# Substitutions in a nanobody modelled against an Oscillospiraceae thioredoxin

The nanobody covered the surface of an Oscillospiraceae thioredoxin around its Cys-Ala-Pro-Cys motif: a helix that begins with nonpolar side chains and turns polar and acidic further along, together with the neighbouring loops. All structures and outcomes here were predicted by computation, and none was measured.

Target sequence: MIVNLDKNSFKTAIQSEKPILVDFWASWCAPCMMQGEILHQLDEKYPDLQIGKVNVDENRELAMQFRVDSIPTMILFKNNKPLELLIGLRPTDALLELFKKHGASV

Starting binder: QVQLQESGGGLVQAGGSLRLSCAASGNVFGLDALGWYRQAPGKEREFVAGILNDLTVYADSVKGRFTISRDNAKNTVYLQMNSLKPEDTAVYYCAASGFGGYYDYWGQGTQVTVSS

The two are predicted to dock like this:
């Protein structure tokens, strides 16, 4: 399931005992739009995977807190801990492998 | 500095085909991913198709109808558009991602008009 996150919902989402992939993006960012389609297709095939999206223009404090210097950047969280940092575009197979590595059932 | 130039747009009847080209010139080192985007009047710009290394990605609305390909020797990416529909009418933009995943470069766009 893909959900849009703000500062408050982000704090709740990353506490999950299941891995959640958080995508930091902006509407002016062309590769972010490509990454968004990759995430959409991943979600269609594996709807139980948790995916959050953080618009960096609407959530600048979050982007600064996690030192997001370029976009797209994705961070995989579990139990309130950042487990993987992905800078730049990633295909569905690479993302699926990271979810499996951190205990997602596929 | 990289410049992207789209070409191949035009007017075509529904069911027809067009082939778009996007030529990159200038300092093209470090370009990692290339993609096509489109914007219809009164709508937000949307992703159409892209190449990330050896992998192609398509929006659901164009899967099976559009094919993206790349000629690295010419620094050119192509979008073969088949079975065109009036809903495909838009300005089509090429964009390239620099190394590290942020975009530096957009083309000026080429108009595609599909008449019923």
């Amino acid at each position: 399931m893909i959900v849009n996150l703000d500062k408050n919902s982000f704090k709740t989402a990353i506490q999950s005992e299941k891995p959640i992939l958080v995508d930091f993006w902006a509407s002016w960012c062309a590769p972010c739009m490509m990454q968004g389609e990759i995430l959409h297709q991943l979600d269609e095939k594996y709807p139980d995977l948790q995916i959050g999206k953080v618009n960096v223009d609407e959530n600048r404090e979050l982007a600064m807190q996690f030192r997001v210097d370029s976009i797209p950047t994705m961070i995989l969280f579990k139990n309130n801990k950042p487990l993987e940092l992905l800078i730049g575009l990633r295909p569905t197979d690479a993302l699926l492998e990271l979810f499996k590595k951190h205990g997602a059932s596929v | 500095q990289v410049q992207l130039q789209e070409s191949g747009g035009g007017l075509v009847q529904a069911g027809g085909s067009l082939r778009l080209s996007c030529a990159a010139s200038g300092n093209v080192f470090g370009l990692d991913a290339l993609g096509w985007y489109r914007q219809a009047p009164g709508k937000e710009r949307e992703f159409v198709a892209g190449i990330l290394n050896d992998l192609t990605v398509y929006a659901d609305s164009v899967k099976g109808r559009f094919t993206i390909s790349r000629d690295n020797a010419k620094n050119t990416v192509y979008l073969q558009m088949n079975s065109l529909k009036p809903e495909d009418t838009a300005v089509y933009y090429c964009a390239a991602s620099g190394f590290g995943g942020y975009y530096d470069y957009w083309g000026q766009g080429t108009q595609v008009t599909v008449s019923s």

Numbering is sequential along each chain and follows no antibody scheme. Residues belong to the binder unless assigned to the target.

At the start, framework residues Tyr37, Phe47 and Trp106 lay over the target helix from Ala30 to Glu37. In CDR2, Leu52 and Leu55 met the target loop bearing Leu89 and Pro91, while Val57 and Tyr58 followed the helix. Ala33 in CDR1 touched target Met34, and Ser97 and Tyr102 in CDR3 reached target Pro31 and Ser70, respectively.

## 1. S97D/G100P

Entry for S97D/G100P; relative to the starting design, predicted binding deteriorated. Ser97 had rested against target Pro31, and Gly100 had grazed target Ser70, Ile87 and Gly88. The variant could not be placed reliably. A charge beside a nonpolar ring or a stiffened CDR3 may have been responsible.

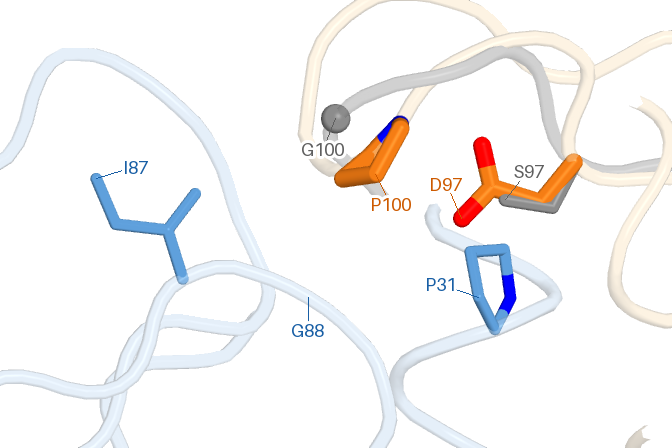
G100P and S97D, with old side chains in gray, new ones in orange, and target Pro31, Ile87 and Gly88 in blue. Here and below, any dashes link polar atoms that lie close in one sampled model; a bond that most other predictions lack is treated as absent in the text.

## 2. Y58I/G100D

The binder was altered by Y58I/G100D, and its modelled grip tightened. Ile58 kept the hydrogen bond to target Gln41, which used the binder's backbone and so needed no aromatic ring. Asp100, like the glycine, only brushed the target loops. Asp60 gained a backbone hydrogen bond to target Glu37, though neither substitution could be credited individually. This design became the running best.

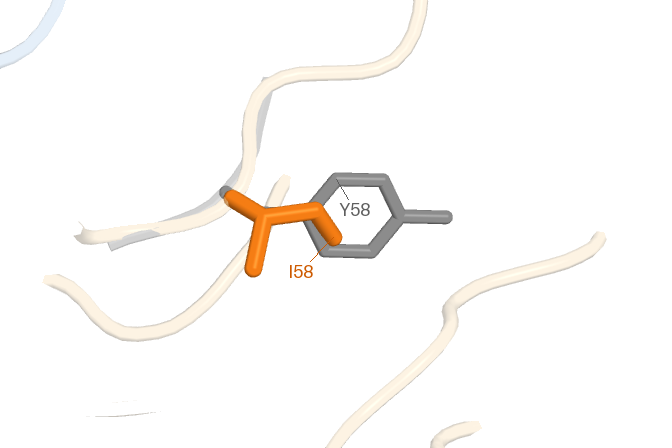
Y58I, with no target residue near enough to draw.

## 3. G35S/L52Q

Variant G35S/L52Q on the binder; predicted affinity fell far below the running best. Leu52 had nestled against target Leu89, Arg90 and Pro91, and Gly35 had lain just within reach of target Met34. No dependable pose emerged. A polar amide may have suited the leucine's largely nonpolar site poorly, although the serine could also have contributed.

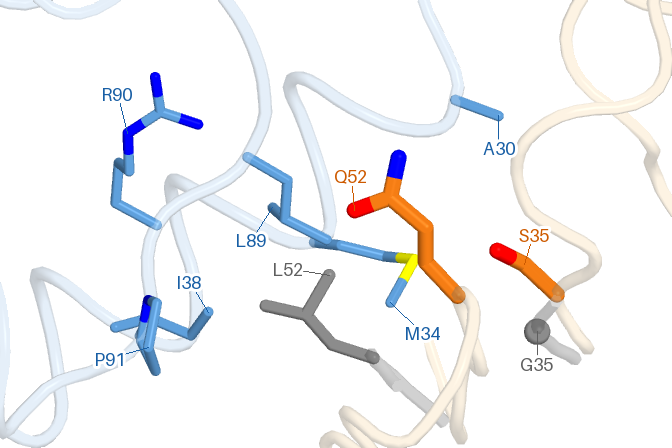
L52Q and G35S, with target Ala30, Met34, Ile38 and Leu89 to Pro91.

## 4. G50F/L52I/D100P

The effect of G50F/L52I/D100P on computed binding was severely detrimental, leaving the binder's position uncertain. Gly50 had sat at the edge of target Met34, where a phenyl ring may have lacked room. Isoleucine also reshaped the side chain facing target Leu89, and proline constrained CDR3, so the cause remained open.

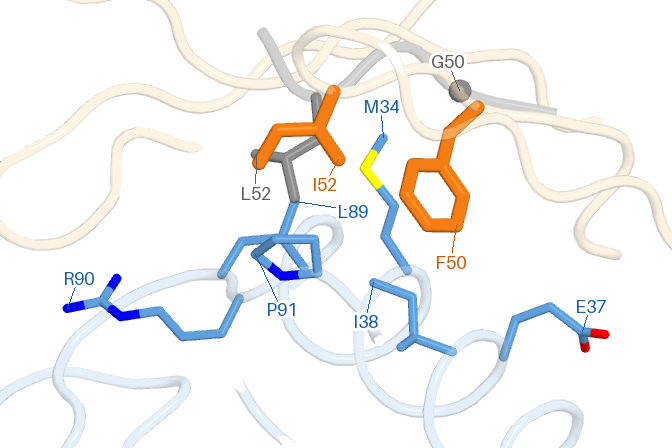
L52I and G50F, with target Met34, Glu37, Ile38 and Leu89 to Pro91.

## 5. L52Y/A95F/D104I

Introduced into this binder, L52Y/A95F/D104I was a setback for predicted binding. Of the leucine's partners, Tyr52 retained only target Leu89. Phe95 pressed against target Ala30, and Ile104 met target Cys29 and Ala30 but could not make the aspartate's hydrogen bond to the Ala30 backbone. The binder shifted, and Tyr37 lost its own bond to that backbone. The added nonpolar contact apparently did not compensate.

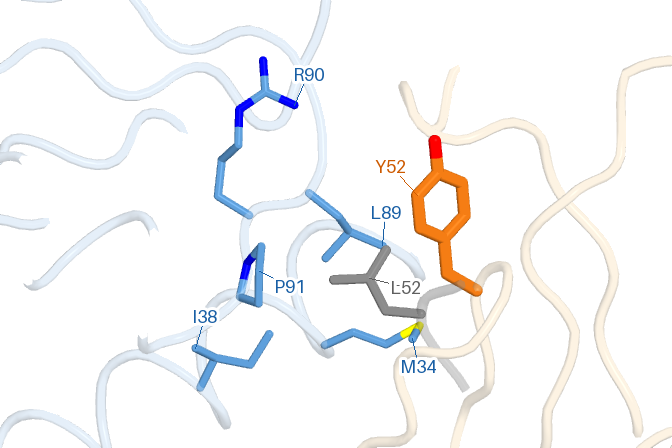
L52Y, with target Met34, Ile38 and Leu89 to Pro91.

## 6. L34Y/S97G

Entry for L34Y/S97G; predicted binding stayed about level with the running best. Tyr34 skimmed target Met34 as the leucine had. Gly97 gave up the contact with target Pro31, while Val57 picked up target Glu37. These small changes may have offset one another, and neither substitution was kept.

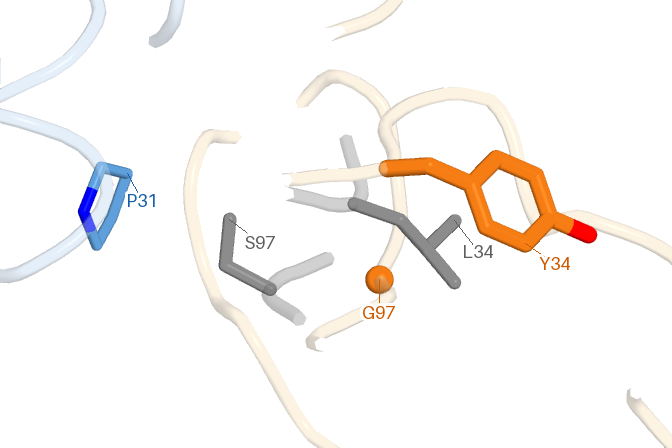
L34Y and S97G, with target Pro31.

## 7. G50A/L52R

The binder was altered by G50A/L52R, which greatly loosened its modelled grip. No trustworthy pose was obtained. Arginine put a long, positive side chain where leucine had touched target Leu89, Arg90 and Pro91, plausibly repelling that arginine. Crowding between Ala50 and target Met34 was another possibility.

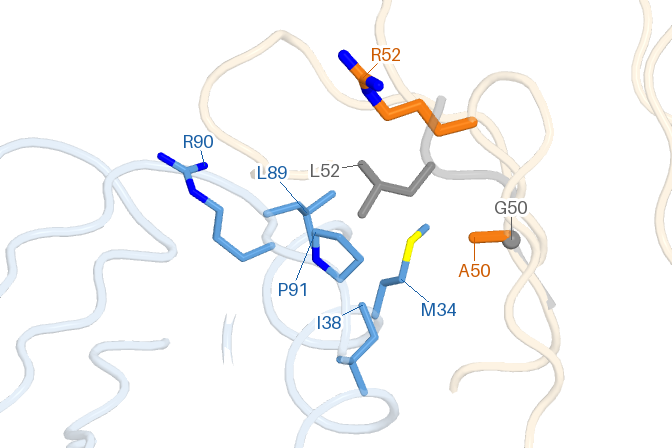
L52R and G50A laid onto the earlier design's pose, with target Met34, Ile38 and Leu89 to Pro91.

## 8. L34V

Variant L34V on the binder; computed affinity roughly matched the running best. Both residues made only glancing contact with target Met34. Together with the tyrosine tried earlier, this suggested that position 34 contributed little to the interface. Leucine was retained.

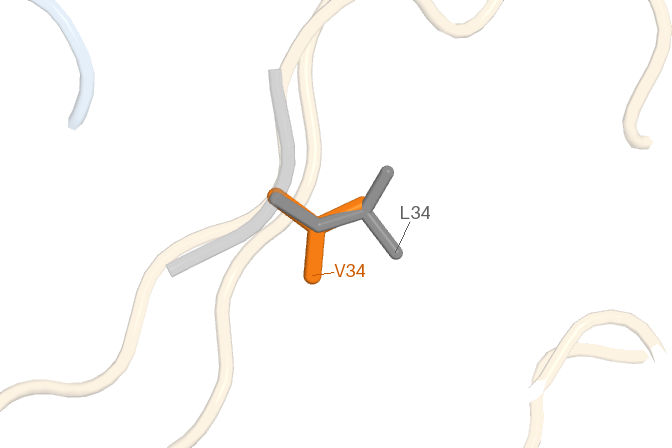
L34V, with no target residue close enough to show.

## 9. G50P/Y102E/D104R

The effect of G50P/Y102E/D104R on predicted binding was strongly detrimental, and the complex could not be modelled with confidence. The substitutions removed the ring lying against target Ser70 and the aspartate bonded to the backbone of target Ala30. Proline at position 50 may also have distorted the binder near target Met34.

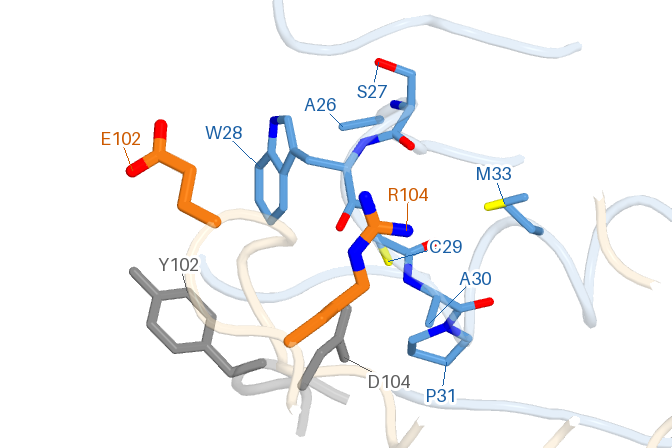
Y102E and D104R laid onto the earlier design's pose, with target Ala26 to Pro31 and Met33.

## 10. A33V/F99V

Introduced together, A33V/F99V improved modelled binding. Ala33 had touched target Met34, whereas Val33 reached target Leu89, a good nonpolar match. Phe99 had only skirted target Ile87 and Gly88, but Val99 formed a backbone-to-backbone hydrogen bond with target Leu89, perhaps because the smaller side chain let the chains approach. Val57 gained target Met34 and Glu37, while Leu52 left target Arg90 and Pro91. Both substitutions were carried forward.

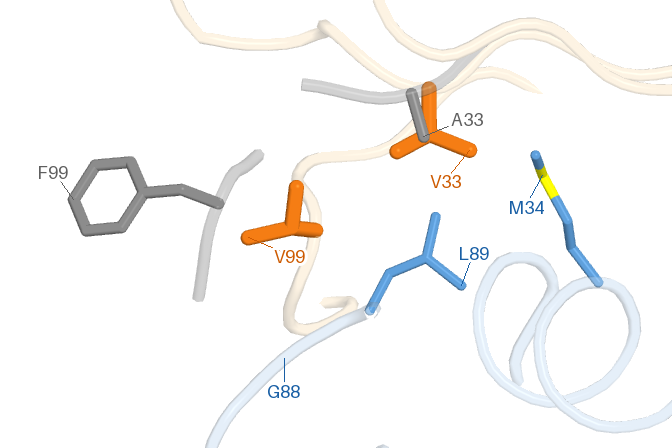
F99V and A33V, with target Met34, Gly88 and Leu89.

## 11. I58Y/S97A/D104N

Entry for I58Y/S97A/D104N; relative to the running best, predicted binding improved. The restored Tyr58 kept the backbone bond to target Gln41, and Ala97 offered target Pro31 a methyl group without serine's hydroxyl. Asn104 preserved the bond to the backbone of target Ala30 and added packing against target Cys29 and Ala30. A neutral amide may have been easier to bury there than a carboxylate. Trp106 gained a hydrogen bond to the backbone of target Trp28, although Asp60 lost bonds to target Glu37 and Gln41. All three substitutions entered the running best.

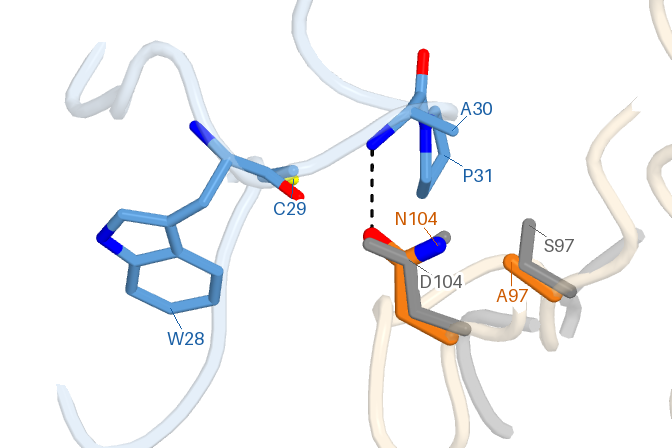
D104N and S97A, with target Trp28 to Pro31.

## 12. L52Y/N53G

The binder was altered by L52Y/N53G, and its predicted hold weakened sharply. Leu52 had by now only lightly touched target Met34 and Leu89, whereas Tyr52 pressed on both. Position 53 made no lasting contact either way. The binder moved, drawing Tyr37 from target Ala30 and Met33 toward Ser27 and Trp28, and Phe47 off target Met34. The larger ring may have gained contact at the framework's expense.

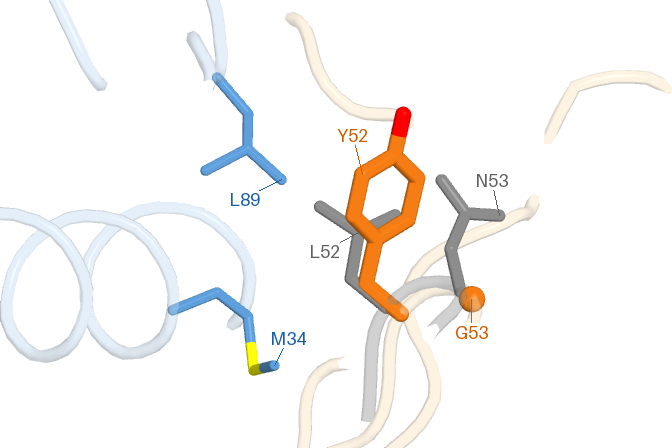
L52Y and N53G, with the old binder laid onto the new pose beside target Met34 and Leu89.

## 13. L31I/L52Y/N53G

Variant L31I/L52Y/N53G on the binder; expected affinity dropped far below the running best. Positions 31 and 53 had no steady target contact before or after. Tyr52 again lay against target Met34 and Leu89, and Val99 added packing on the latter. These contacts did not explain the loss.

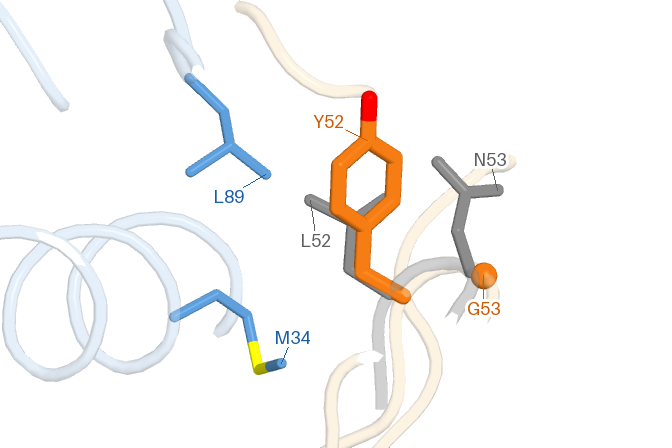
L52Y and N53G near target Met34 and Leu89, with the old binder superimposed on the new pose.

## 14. L52Y

The effect of L52Y alone on computed binding was highly detrimental. Tyr52 settled on target Leu89 as the pose shifted, separating Tyr37 from target Met33 and Phe47 from target Met34 and Glu37. Tyrosine was therefore sufficient for a large predicted loss without N53G or L31I, possibly because it fitted the site less well than leucine. Leu52 stayed.

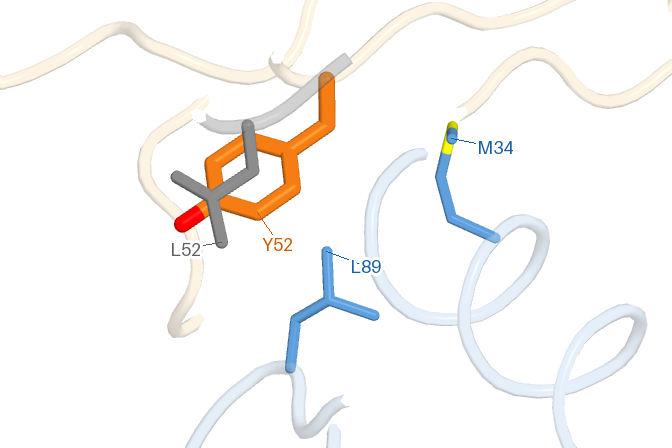
L52Y, with target Met34 and Leu89.

## 15. V28T

Introduced into this binder, V28T was essentially neutral for predicted binding. Neither of these similarly shaped side chains engaged the target steadily from this CDR1 position, so the new hydroxyl presumably had little to offer. Valine was retained.

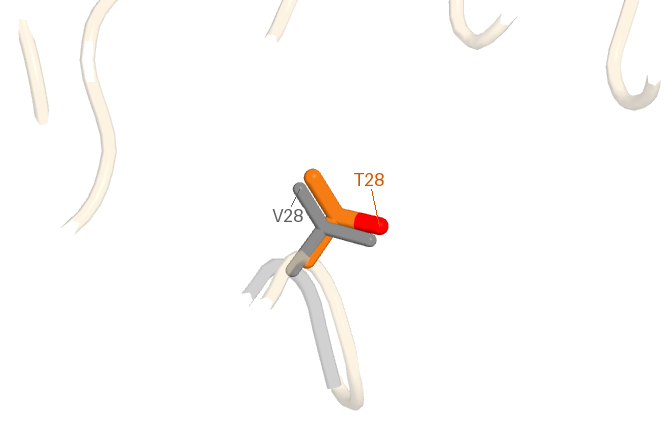
V28T, with no target residue within drawing range.

## 16. I51T

Entry for I51T; relative to the running best, modelled binding improved. The smaller, more polar threonine in CDR2 grazed target Met34 just as isoleucine had, while framework Arg45 gained contact with target Met33. Local contacts did not account for the benefit, which may have been indirect. Thr51 was carried forward.

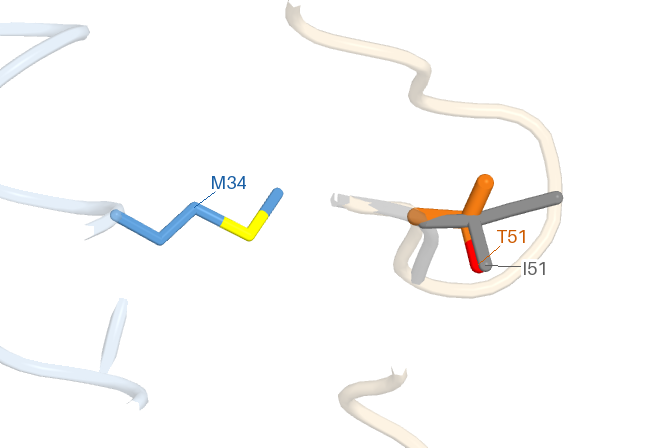
I51T, with target Met34.

## 17. Y58L/A95R/G101H

The binder was altered by Y58L/A95R/G101H, and its computed grip loosened. Leu58 kept the backbone bond to target Gln41. Positions 95 and 101, previously marginal, became engaged: Arg95 bonded to the backbone of target Trp28, and His101 lay against target Trp28, Cys29, Pro31 and Ile71, bonding to the backbone of the last. However, Tyr37 lost its packing and hydrogen bond at target Ala30, and Val33 left target Leu89. The bulkier CDR3 may have displaced more valuable interactions.

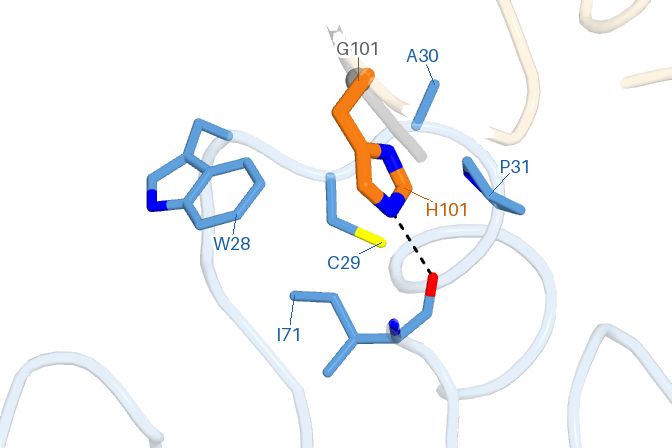
G101H, with the old binder laid onto the new pose beside target Trp28 to Pro31 and Ile71.

## 18. L52I/Y58H/N104S

Variant L52I/Y58H/N104S on the binder; predicted affinity decreased steeply from the running best. Ile52 touched target Met34 as well as Leu89, and His58 and Ser104 preserved the hydrogen bonds to target Gln41 and Ala30. Trp106 lost its bond to target Trp28, while Asp60 and Gly101 gained backbone bonds to target Glu37 and Ile71. The size of the loss was not evident from these exchanges.

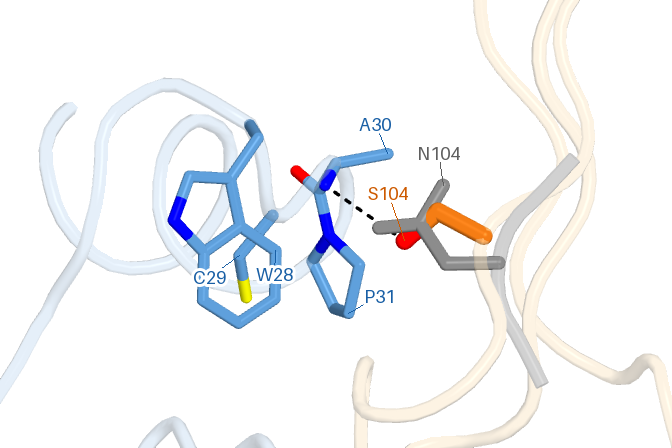
N104S, with target Trp28 to Pro31.

## The final design

Design 16 was the overall best, with a confidently modelled interface and far better predicted binding than the start. It carried A33V/I51T/S97A/F99V/G100D/D104N.

Final binder: QVQLQESGGGLVQAGGSLRLSCAASGNVFGLDVLGWYRQAPGKEREFVAGTLNDLTVYADSVKGRFTISRDNAKNTVYLQMNSLKPEDTAVYYCAAAGVDGYYNYWGQGTQVTVSS

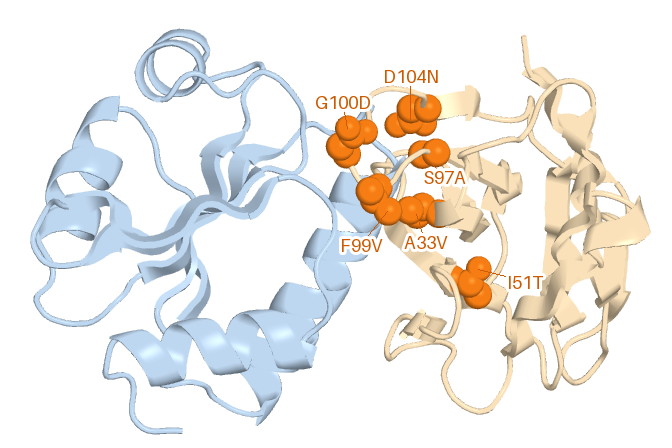
The whole final complex, with the target in pale blue, the binder in pale orange, and side chains that differ from the start as orange spheres.

## What this target wants from a binder

The predictions favored aromatic framework residues seated on the target helix: Tyr37, Phe47 and Trp106, supported by nonpolar Leu55 and Val57. Tyr37 and Asn104 bonded to the backbone of target Ala30, and Trp106 to that of target Trp28. Compact residues around this core were favored in combination, with Val33 and Ala97 against target Pro31, and Val33 and the Val99 backbone at target Leu89. Thr51 was the only gain shown in isolation. Position 58 held target Gln41 through its backbone with every side chain tried.

The predictions also favored keeping leucine at position 52. Every design replacing it fared worse, although only tyrosine was tested alone. Replacements for Gly50, proline at 100 and bulky residues at 95 appeared only in losing combinations, so their individual costs remained uncertain. Above all, the models argued against adding contacts that came at the price of Tyr37 and Phe47 sitting on the helix.